Researcher: The target is the chemotaxis protein CheX from Synergistales, possibly just one domain of it.

Target sequence: MELRETVPIAVKETLAMFNLSAQDAGEMEQGSLTSANQVNVLIGLTEGLRGNLMIGLSRSLAMTIASGMMGGMEVKEMDVMARSAIGELGNLVSASAVLKMEREETIQISPPTVAIGDRMFLMISRAPSTVIQFQVGSERLAIRFALE

Starting binder, 64 residues: MAKVLKVNDAYVIPAENMELSIEPDEDDPGKYFLVANPDDDELKVQKGTKEEMEKEMERLKKEQ

Where does the binder sit?

Modeller: Along an exposed strand of the target. The binder's second strand pairs with it, backbone to backbone, from target Arg119 to Met123, while nearby side chains cover target Leu33, Leu42 and Phe121. All structures and binding outcomes here are computed, with no experiment behind them.

Researcher: Take the starting binder as the reference and imagine Ile13Phe/Glu56Gln/Glu63Tyr. Ile13 pairs with the backbone of target Phe121, Glu56 grazes target Leu33, and Glu63 hydrogen-bonds to target Ser35. How does affinity compare?

Modeller: Predicted affinity is lower. No reliable pose emerges, so the cause is unclear, though two new rings may crowd the interface.

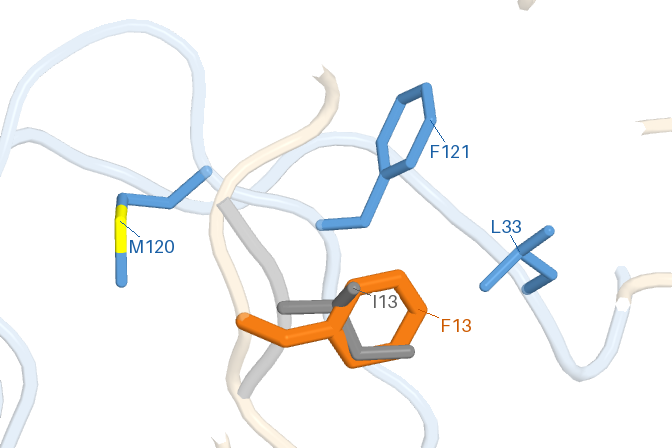
Ile13Phe near target Leu33, Met120 and Phe121, with the old side chain gray, the new one orange and target residues blue. Each close-up shows one of several predicted models, with close polar atoms joined by dashes; the description keeps to bonds found in a majority of the models.

Researcher: Does Val7Leu/Ile13Tyr reduce binding? Val7 rests against target Leu42 and Thr113, and Ile13 makes that strand pairing.

Modeller: No, predicted binding holds, and the reference stays. Leu7 keeps target Leu42 and trades Thr113 for a backbone hydrogen bond to Asn52. Tyr13 preserves the pairing, so a ring can fit there.

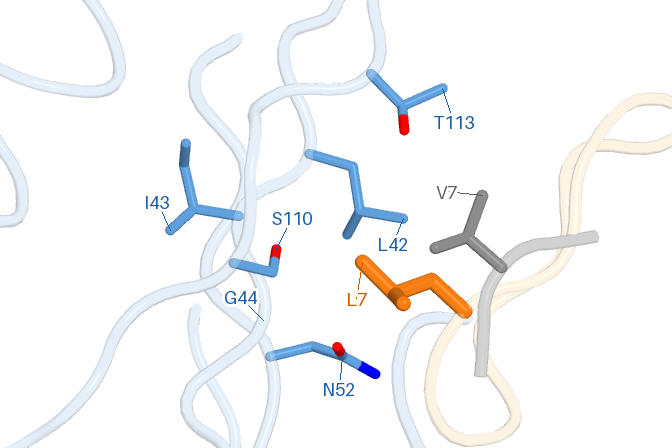
Val7Leu near target Leu42, Asn52 and Thr113.

Researcher: Explain what Ala15Phe/Leu43Arg/Leu60Glu does. Ala15 pairs with target Arg119 and touches Phe121, Leu43 lies against target Met123, and Leu60 covers target Leu33 and Phe121.

Modeller: It impairs predicted binding, leaving no dependable pose. Putting charges against nonpolar target side chains is a plausible cause, as is the extra bulk at 15.

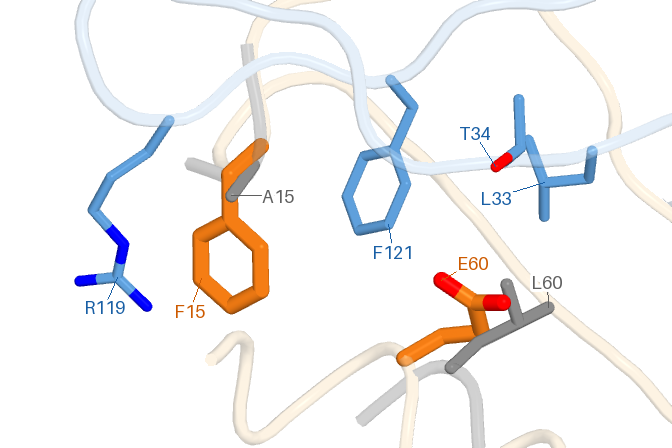
Ala15Phe and Leu60Glu near target Leu33, Arg119 and Phe121.

Researcher: True or false: Ala15Ser/Val45Ala binds less tightly. Ala15 sits by target Arg119 and Phe121, while Val45 touches target Leu33 and Met123 and bonds through its backbone to Ser32.

Modeller: False; it is predicted to bind more tightly and becomes the reference. Ser15 keeps alanine's contacts, and Ala45 only skims the target. Binder Lys44 gains a hydrogen bond to target Arg126, and binder Arg59 one to target Leu33's backbone. A smaller residue at 45 may let the binder settle differently.

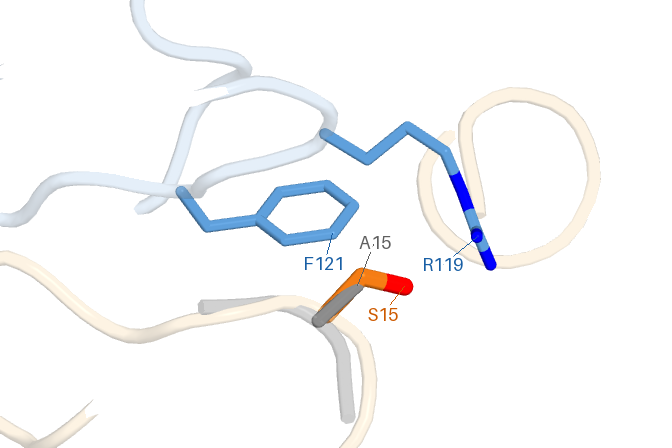
Ala15Ser beside target Arg119 and Phe121.

Researcher: Determine whether binding rises after Leu5Pro/Ile13Pro. Leu5 brushes target Ala115, and Ile13 pairs with target Phe121.

Modeller: No, predicted binding falls steeply, with no credible pose. Proline lacks the amide hydrogen used in strand pairing, and both mutations fall in binder strands, which they probably disrupt.

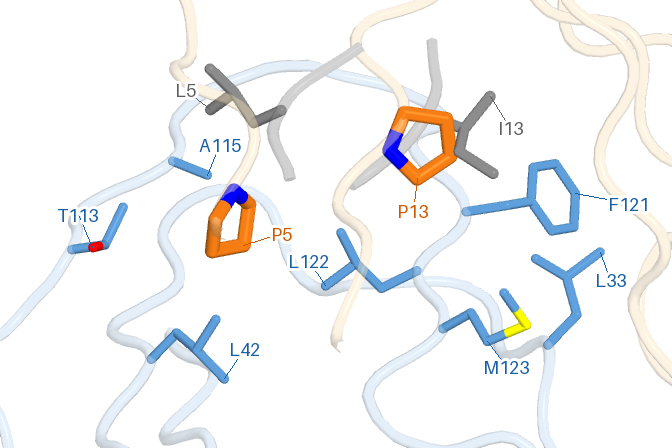
Ile13Pro and Leu5Pro near target Ala115, Phe121 and Met123.

Researcher: Imagine Asp9Gly/Met18Leu/Lys47His. Asp9 lightly touches target Asn52 and Met123, Met18 lies on target Leu33 and Phe121, and Lys47 has no lasting contact. How does affinity compare?

Modeller: Predicted affinity is higher, making this the reference. Leu18 covers the same pair. Binder Asn8 gains a hydrogen bond to target Gly51's backbone and binder Ala45 settles onto target Leu33, although the new bonds from binder Lys44 and Arg59 disappear. Glycine may ease the turn, and it removes a negative charge that started near target Glu148.

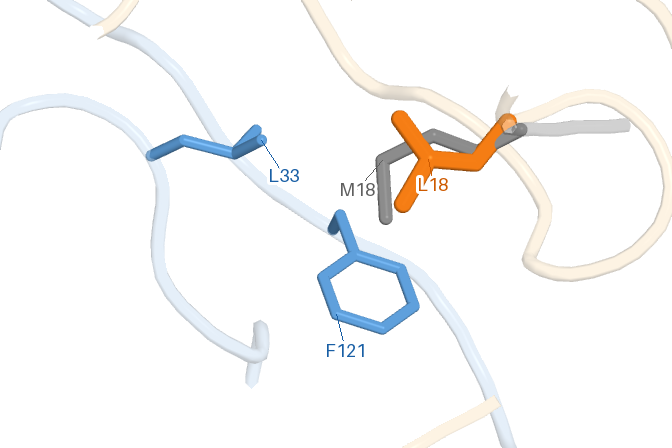
Met18Leu against target Leu33 and Phe121.

Researcher: Does Ala10Glu/Leu18Ser/Glu56Arg reduce binding? Ala10 nestles against target Leu42 and Ile124, Leu18 covers target Leu33 and Phe121, and Glu56 grazes target Leu33.

Modeller: Yes, sharply in the prediction, and no convincing pose remains. The likely costs are a charge between nonpolar target residues and the loss of leucine's cover.

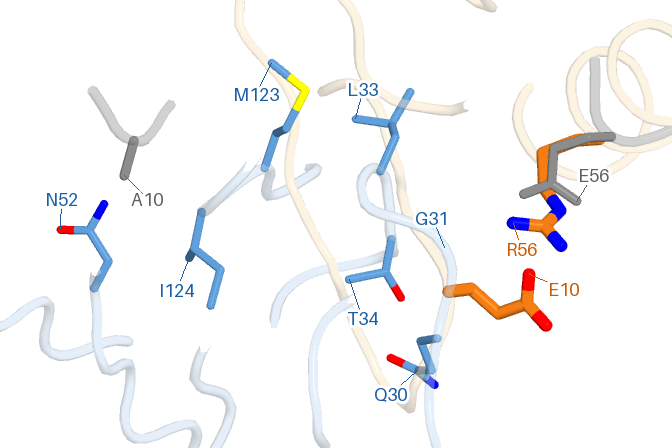
Ala10Glu and Glu56Arg, overlaid on the earlier design's pose, near target Leu33, Asn52 and Ile124.

Researcher: Explain what Ala10Glu/Gln46Leu/Glu56Ile does. Ala10 meets target Leu42 and Ile124, Gln46 skims target Gly31 and Ser32, and Glu56 skims target Leu33.

Modeller: It severely impairs predicted binding, again without a reliable pose. Binder Leu18 is intact this time, which points toward Ala10Glu, though both variants also change position 56.

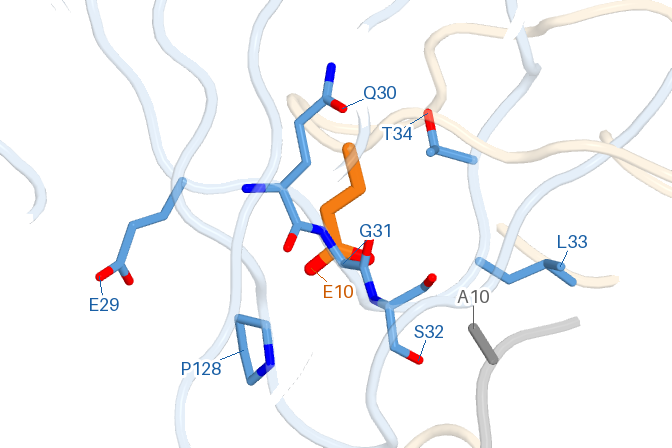
Ala10Glu, overlaid on the earlier design's pose, in a view including target Gly31, Ser32 and Leu33.

Researcher: True or false: Ala10Gly/Tyr11Phe/Ala45Val binds less tightly. Ala10 touches target Leu42 and Ile124, Tyr11 pairs with target Met123, and Ala45 contacts target Ser32 and Leu33.

Modeller: True, it is predicted to bind far less tightly. Phe11 and Val45 add nonpolar contact, but Gly10 loses both of alanine's partners, and binder Asn8 loses a hydrogen bond to target Asn52. Alanine's methyl group may matter, and glycine also tends to destabilize strands.

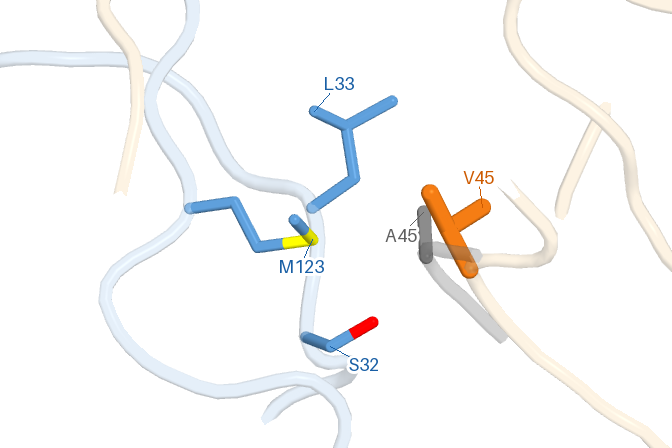
Ala45Val beside target Ser32, Leu33 and Met123.

Researcher: Determine whether binding rises after Leu5Ile/Pro38Val/Glu63Leu. Leu5 now rests on target Thr113, Pro38 has no stable contact, and Glu63 bonds to target Ser35 while touching Phe121.

Modeller: Yes, predicted binding rises greatly, and this becomes the reference. Ile5 lies against target Ala115, Val38 stays clear, and both Leu63 and binder Ile13 contact target Phe121. Nonpolar cover for that ring may outweigh the lost hydrogen bond, although no mutation is isolated.

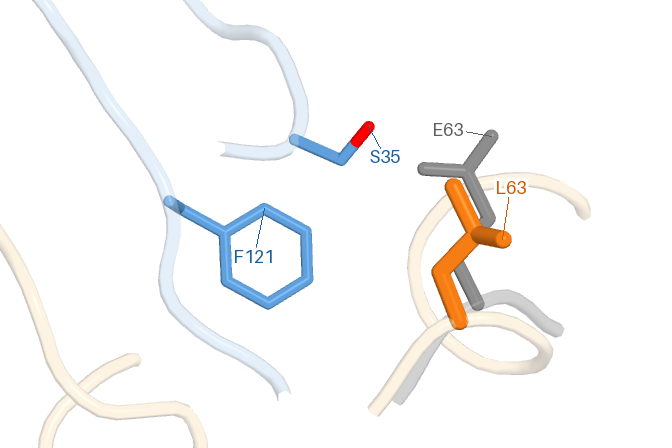
Glu63Leu beside target Ser35 and Phe121.

Researcher: Imagine Lys44Pro/Lys61Glu. Lys44 just reaches target Ser32 and Arg126, and Lys61 makes no regular contact. How does affinity compare?

Modeller: Predicted affinity is roughly unchanged, so the reference stays. Pro44 only brushes the target and Glu61 stays clear, suggesting neither position contributes much.

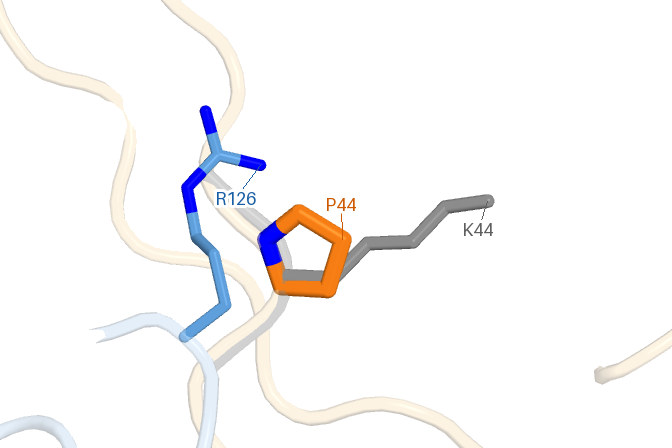
Lys44Pro near target Arg126.

Researcher: Does Val7Ser/Gln64Met reduce binding? Val7 touches target Leu42, and Gln64 touches target Phe121.

Modeller: No, modelled binding holds, and neither is kept. Ser7 makes only slight contact, while Met64 stays on the ring. Binder Ser15 gains a bond to target Arg119's backbone as binder Leu18 leaves target Leu33, so gains and losses may cancel.

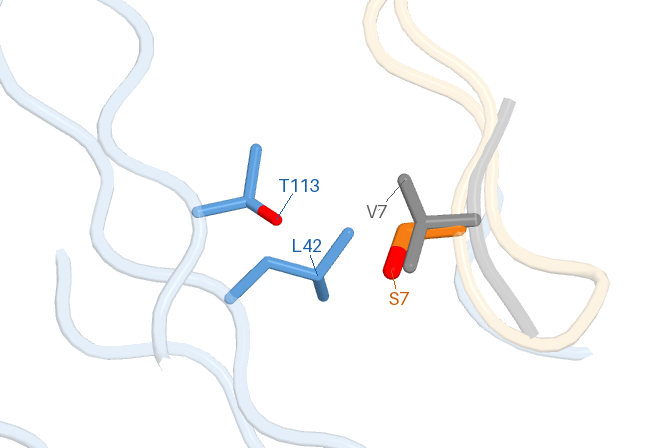
Val7Ser near target Leu42 and Thr113.

Researcher: Explain what Ile5Leu/Gly9Ser/Leu18Met does. Ile5 meets target Ala115, Gly9's backbone bonds to target Arg126, and Leu18 covers target Leu33 and Phe121.

Modeller: It impairs predicted binding. Leu5 and Met18 keep the same partners. Ser9 bonds to target Asn52 and Glu148 instead of Arg126, and binder Asn8 loses its backbone bond to target Asn52. The turn may prefer glycine, though the two reversions could also contribute.

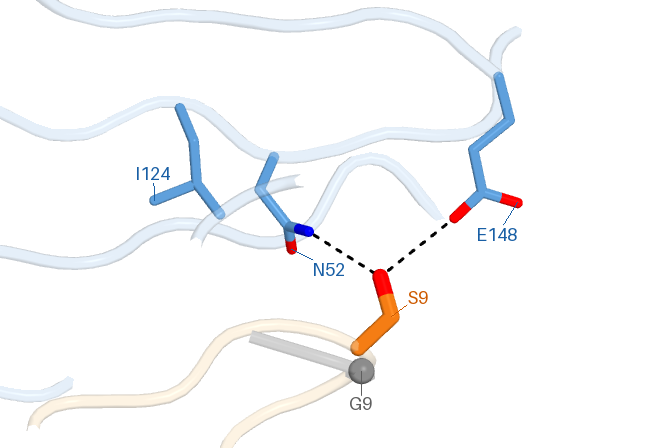
Gly9Ser near target Asn52, Ile124 and Glu148.

Researcher: True or false: Glu58Ala/Gln64Met binds less tightly. Glu58 has no lasting target contact, and Gln64 rests on target Phe121.

Modeller: False; predicted binding is roughly equal, and the reference stands. Ala58 stays clear and Met64 keeps the ring contact. Binder Ser15's extra bond returns, perhaps offsetting contact lost by binder Ile13 and Leu18.

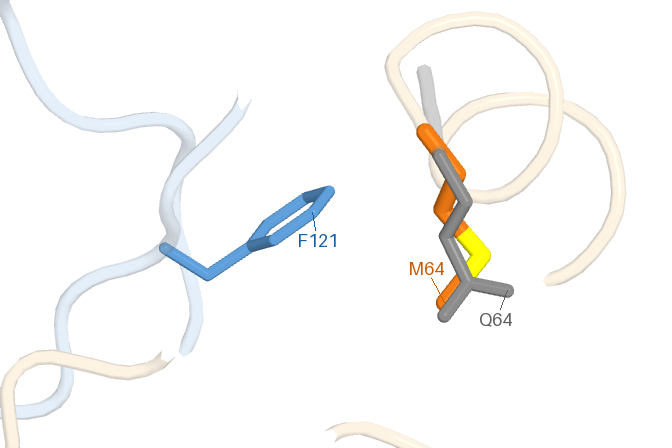
Gln64Met against target Phe121.

Researcher: Determine whether binding rises after Ile5Thr/Asn8Ile/Leu63Val. Ile5 touches target Ala115, Asn8 hydrogen-bonds to target Gly51 and Asn52, and Leu63 covers target Phe121.

Modeller: No, it is predicted to fall a long way. Ile8 keeps only the backbone bond to target Asn52, Thr5 hardly reaches the target, and binder Ala10 loses target Leu42. Val63 still meets the ring. Losing asparagine's side-chain bonds is a likely part of the cost.

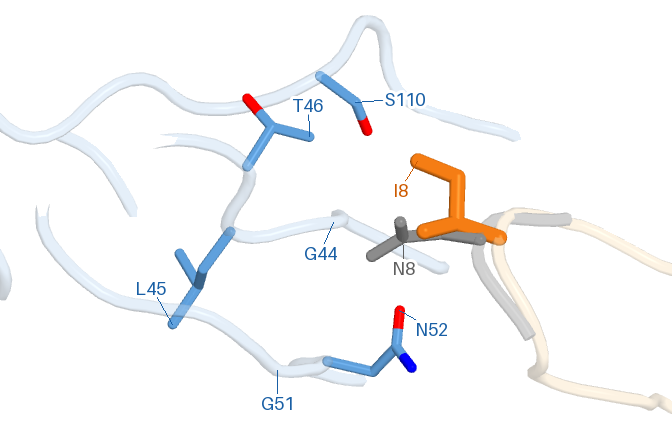
Asn8Ile near target Thr46, Gly51 and Asn52.

Researcher: Imagine Gln46Lys/Met57Lys/Gln64Met. Of these, only Gln64 consistently touches the target, at Phe121. How does affinity compare?

Modeller: Predicted affinity is comparable, so nothing carries forward. Met64 stays on the ring, and neither lysine engages the target, which probably explains why their charges are tolerated.

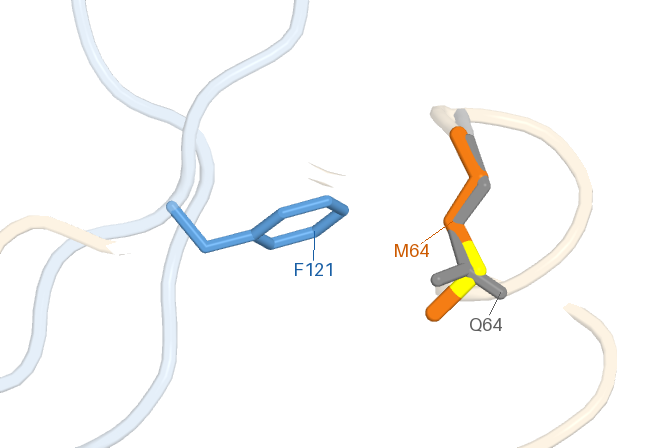
Gln64Met beside target Phe121.

Researcher: Does Leu43Ile/Gln64Leu reduce binding? Leu43 lies on target Met123, and Gln64 on target Phe121.

Modeller: Yes, predicted binding drops heavily. Both keep their partners, Ile43 also reaches target Arg126, and Leu64 bonds through its backbone to target Arg119. Binder Ala45 loses target Leu33, but the contacts do not explain so large a drop.

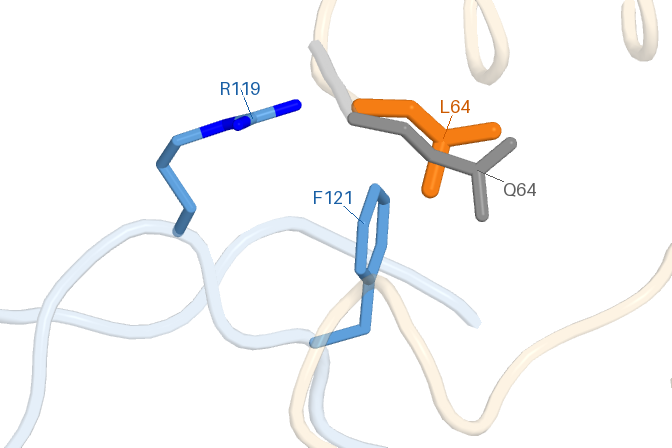
Gln64Leu near target Arg119 and Phe121.

Researcher: Explain what Ala10Ile/Leu18Arg/Leu63Phe does. Ala10 meets target Leu42 and Ile124, Leu18 covers target Leu33 and Phe121, and Leu63 shares that ring.

Modeller: It greatly impairs predicted binding, with no trustworthy pose. The larger residues at 10 and 63 may not fit, and Arg18 would bring a charge onto a nonpolar patch.

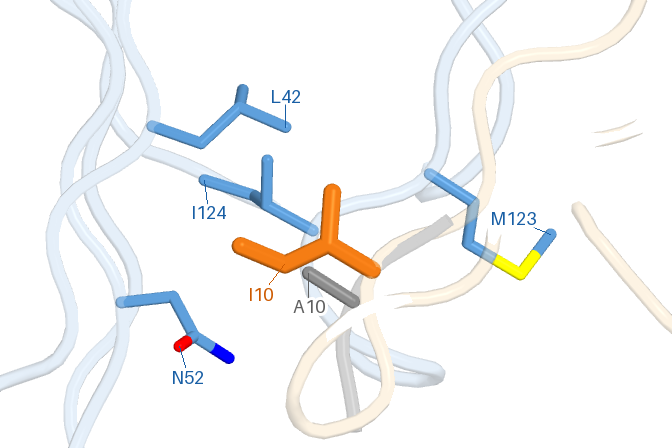
Ala10Ile near target Leu42, Met123 and Ile124.

Researcher: True or false: Asp28Glu/Lys44Pro/Gln64Met binds less tightly. Asp28 has no steady partner, Lys44 skims target Ser32 and Arg126, and Gln64 touches target Phe121.

Modeller: False; predicted binding is about equal, and the reference stays. Glu28 and Pro44 remain peripheral. Met64 and binder Ser15 gain bonds to target Arg119, perhaps balanced by binder Leu18 leaving target Leu33.

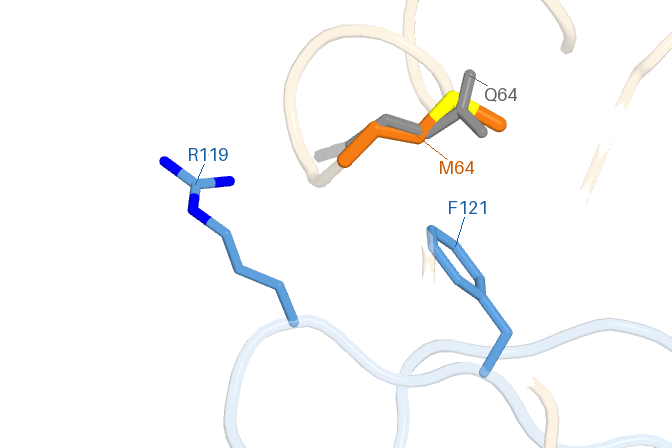
Gln64Met near target Arg119 and Phe121.

Researcher: Which design is best overall?

Modeller: The one carrying Leu5Ile/Asp9Gly/Ala15Ser/Met18Leu/Pro38Val/Val45Ala/Lys47His/Glu63Leu. Its interface is confidently modelled, and its predicted binding is far better than the starting binder's.

Final sequence: MAKVIKVNGAYVIPSENLELSIEPDEDDPGKYFLVANVDDDELKAQHGTKEEMEKEMERLKKLQ

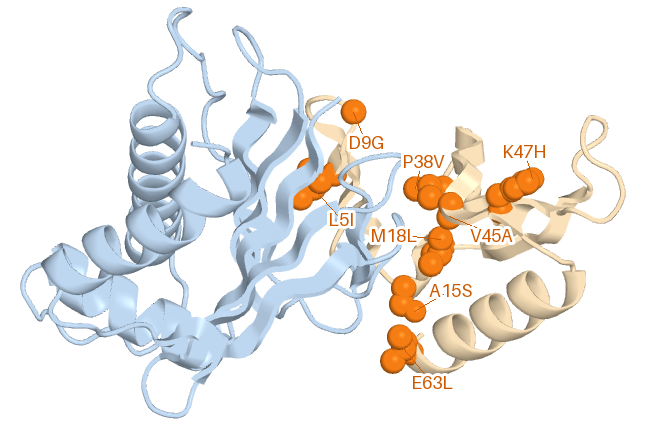
The final complex, with the target pale blue, the binder pale orange and side chains that differ from the start as orange spheres.

Researcher: What does this target want from a binder?

Modeller: The predictions favor an unbroken strand pairing, with binder Tyr11, Ile13 and Ser15 bonding to the backbone of target Met123, Phe121 and Arg119. Around it they favor nonpolar side chains: leucines at binder 18, 60 and 63 over the patch formed by target Leu33 and Phe121, Leu43 on target Met123, and Ile5 and Val12 by target Ala115.

Size appears to matter too. Alanine is favored at binder 10, against target Leu42 and Ile124, and small residues do well at 15 and 45. In the turn, the preference is for Asn8 bonding to target Gly51 and Asn52, followed by Gly9. Binder 7 accepts leucine or serine, 44 accepts proline, and 64 accepts methionine, though the variant with leucine there fares badly.

Because mutations always come in groups, these preferences are inferences. The predictions argue against proline at binder 5 and 13, replacing Ala10 or Asn8, and putting charged or small polar side chains where the binder's leucines cover the target's nonpolar surface.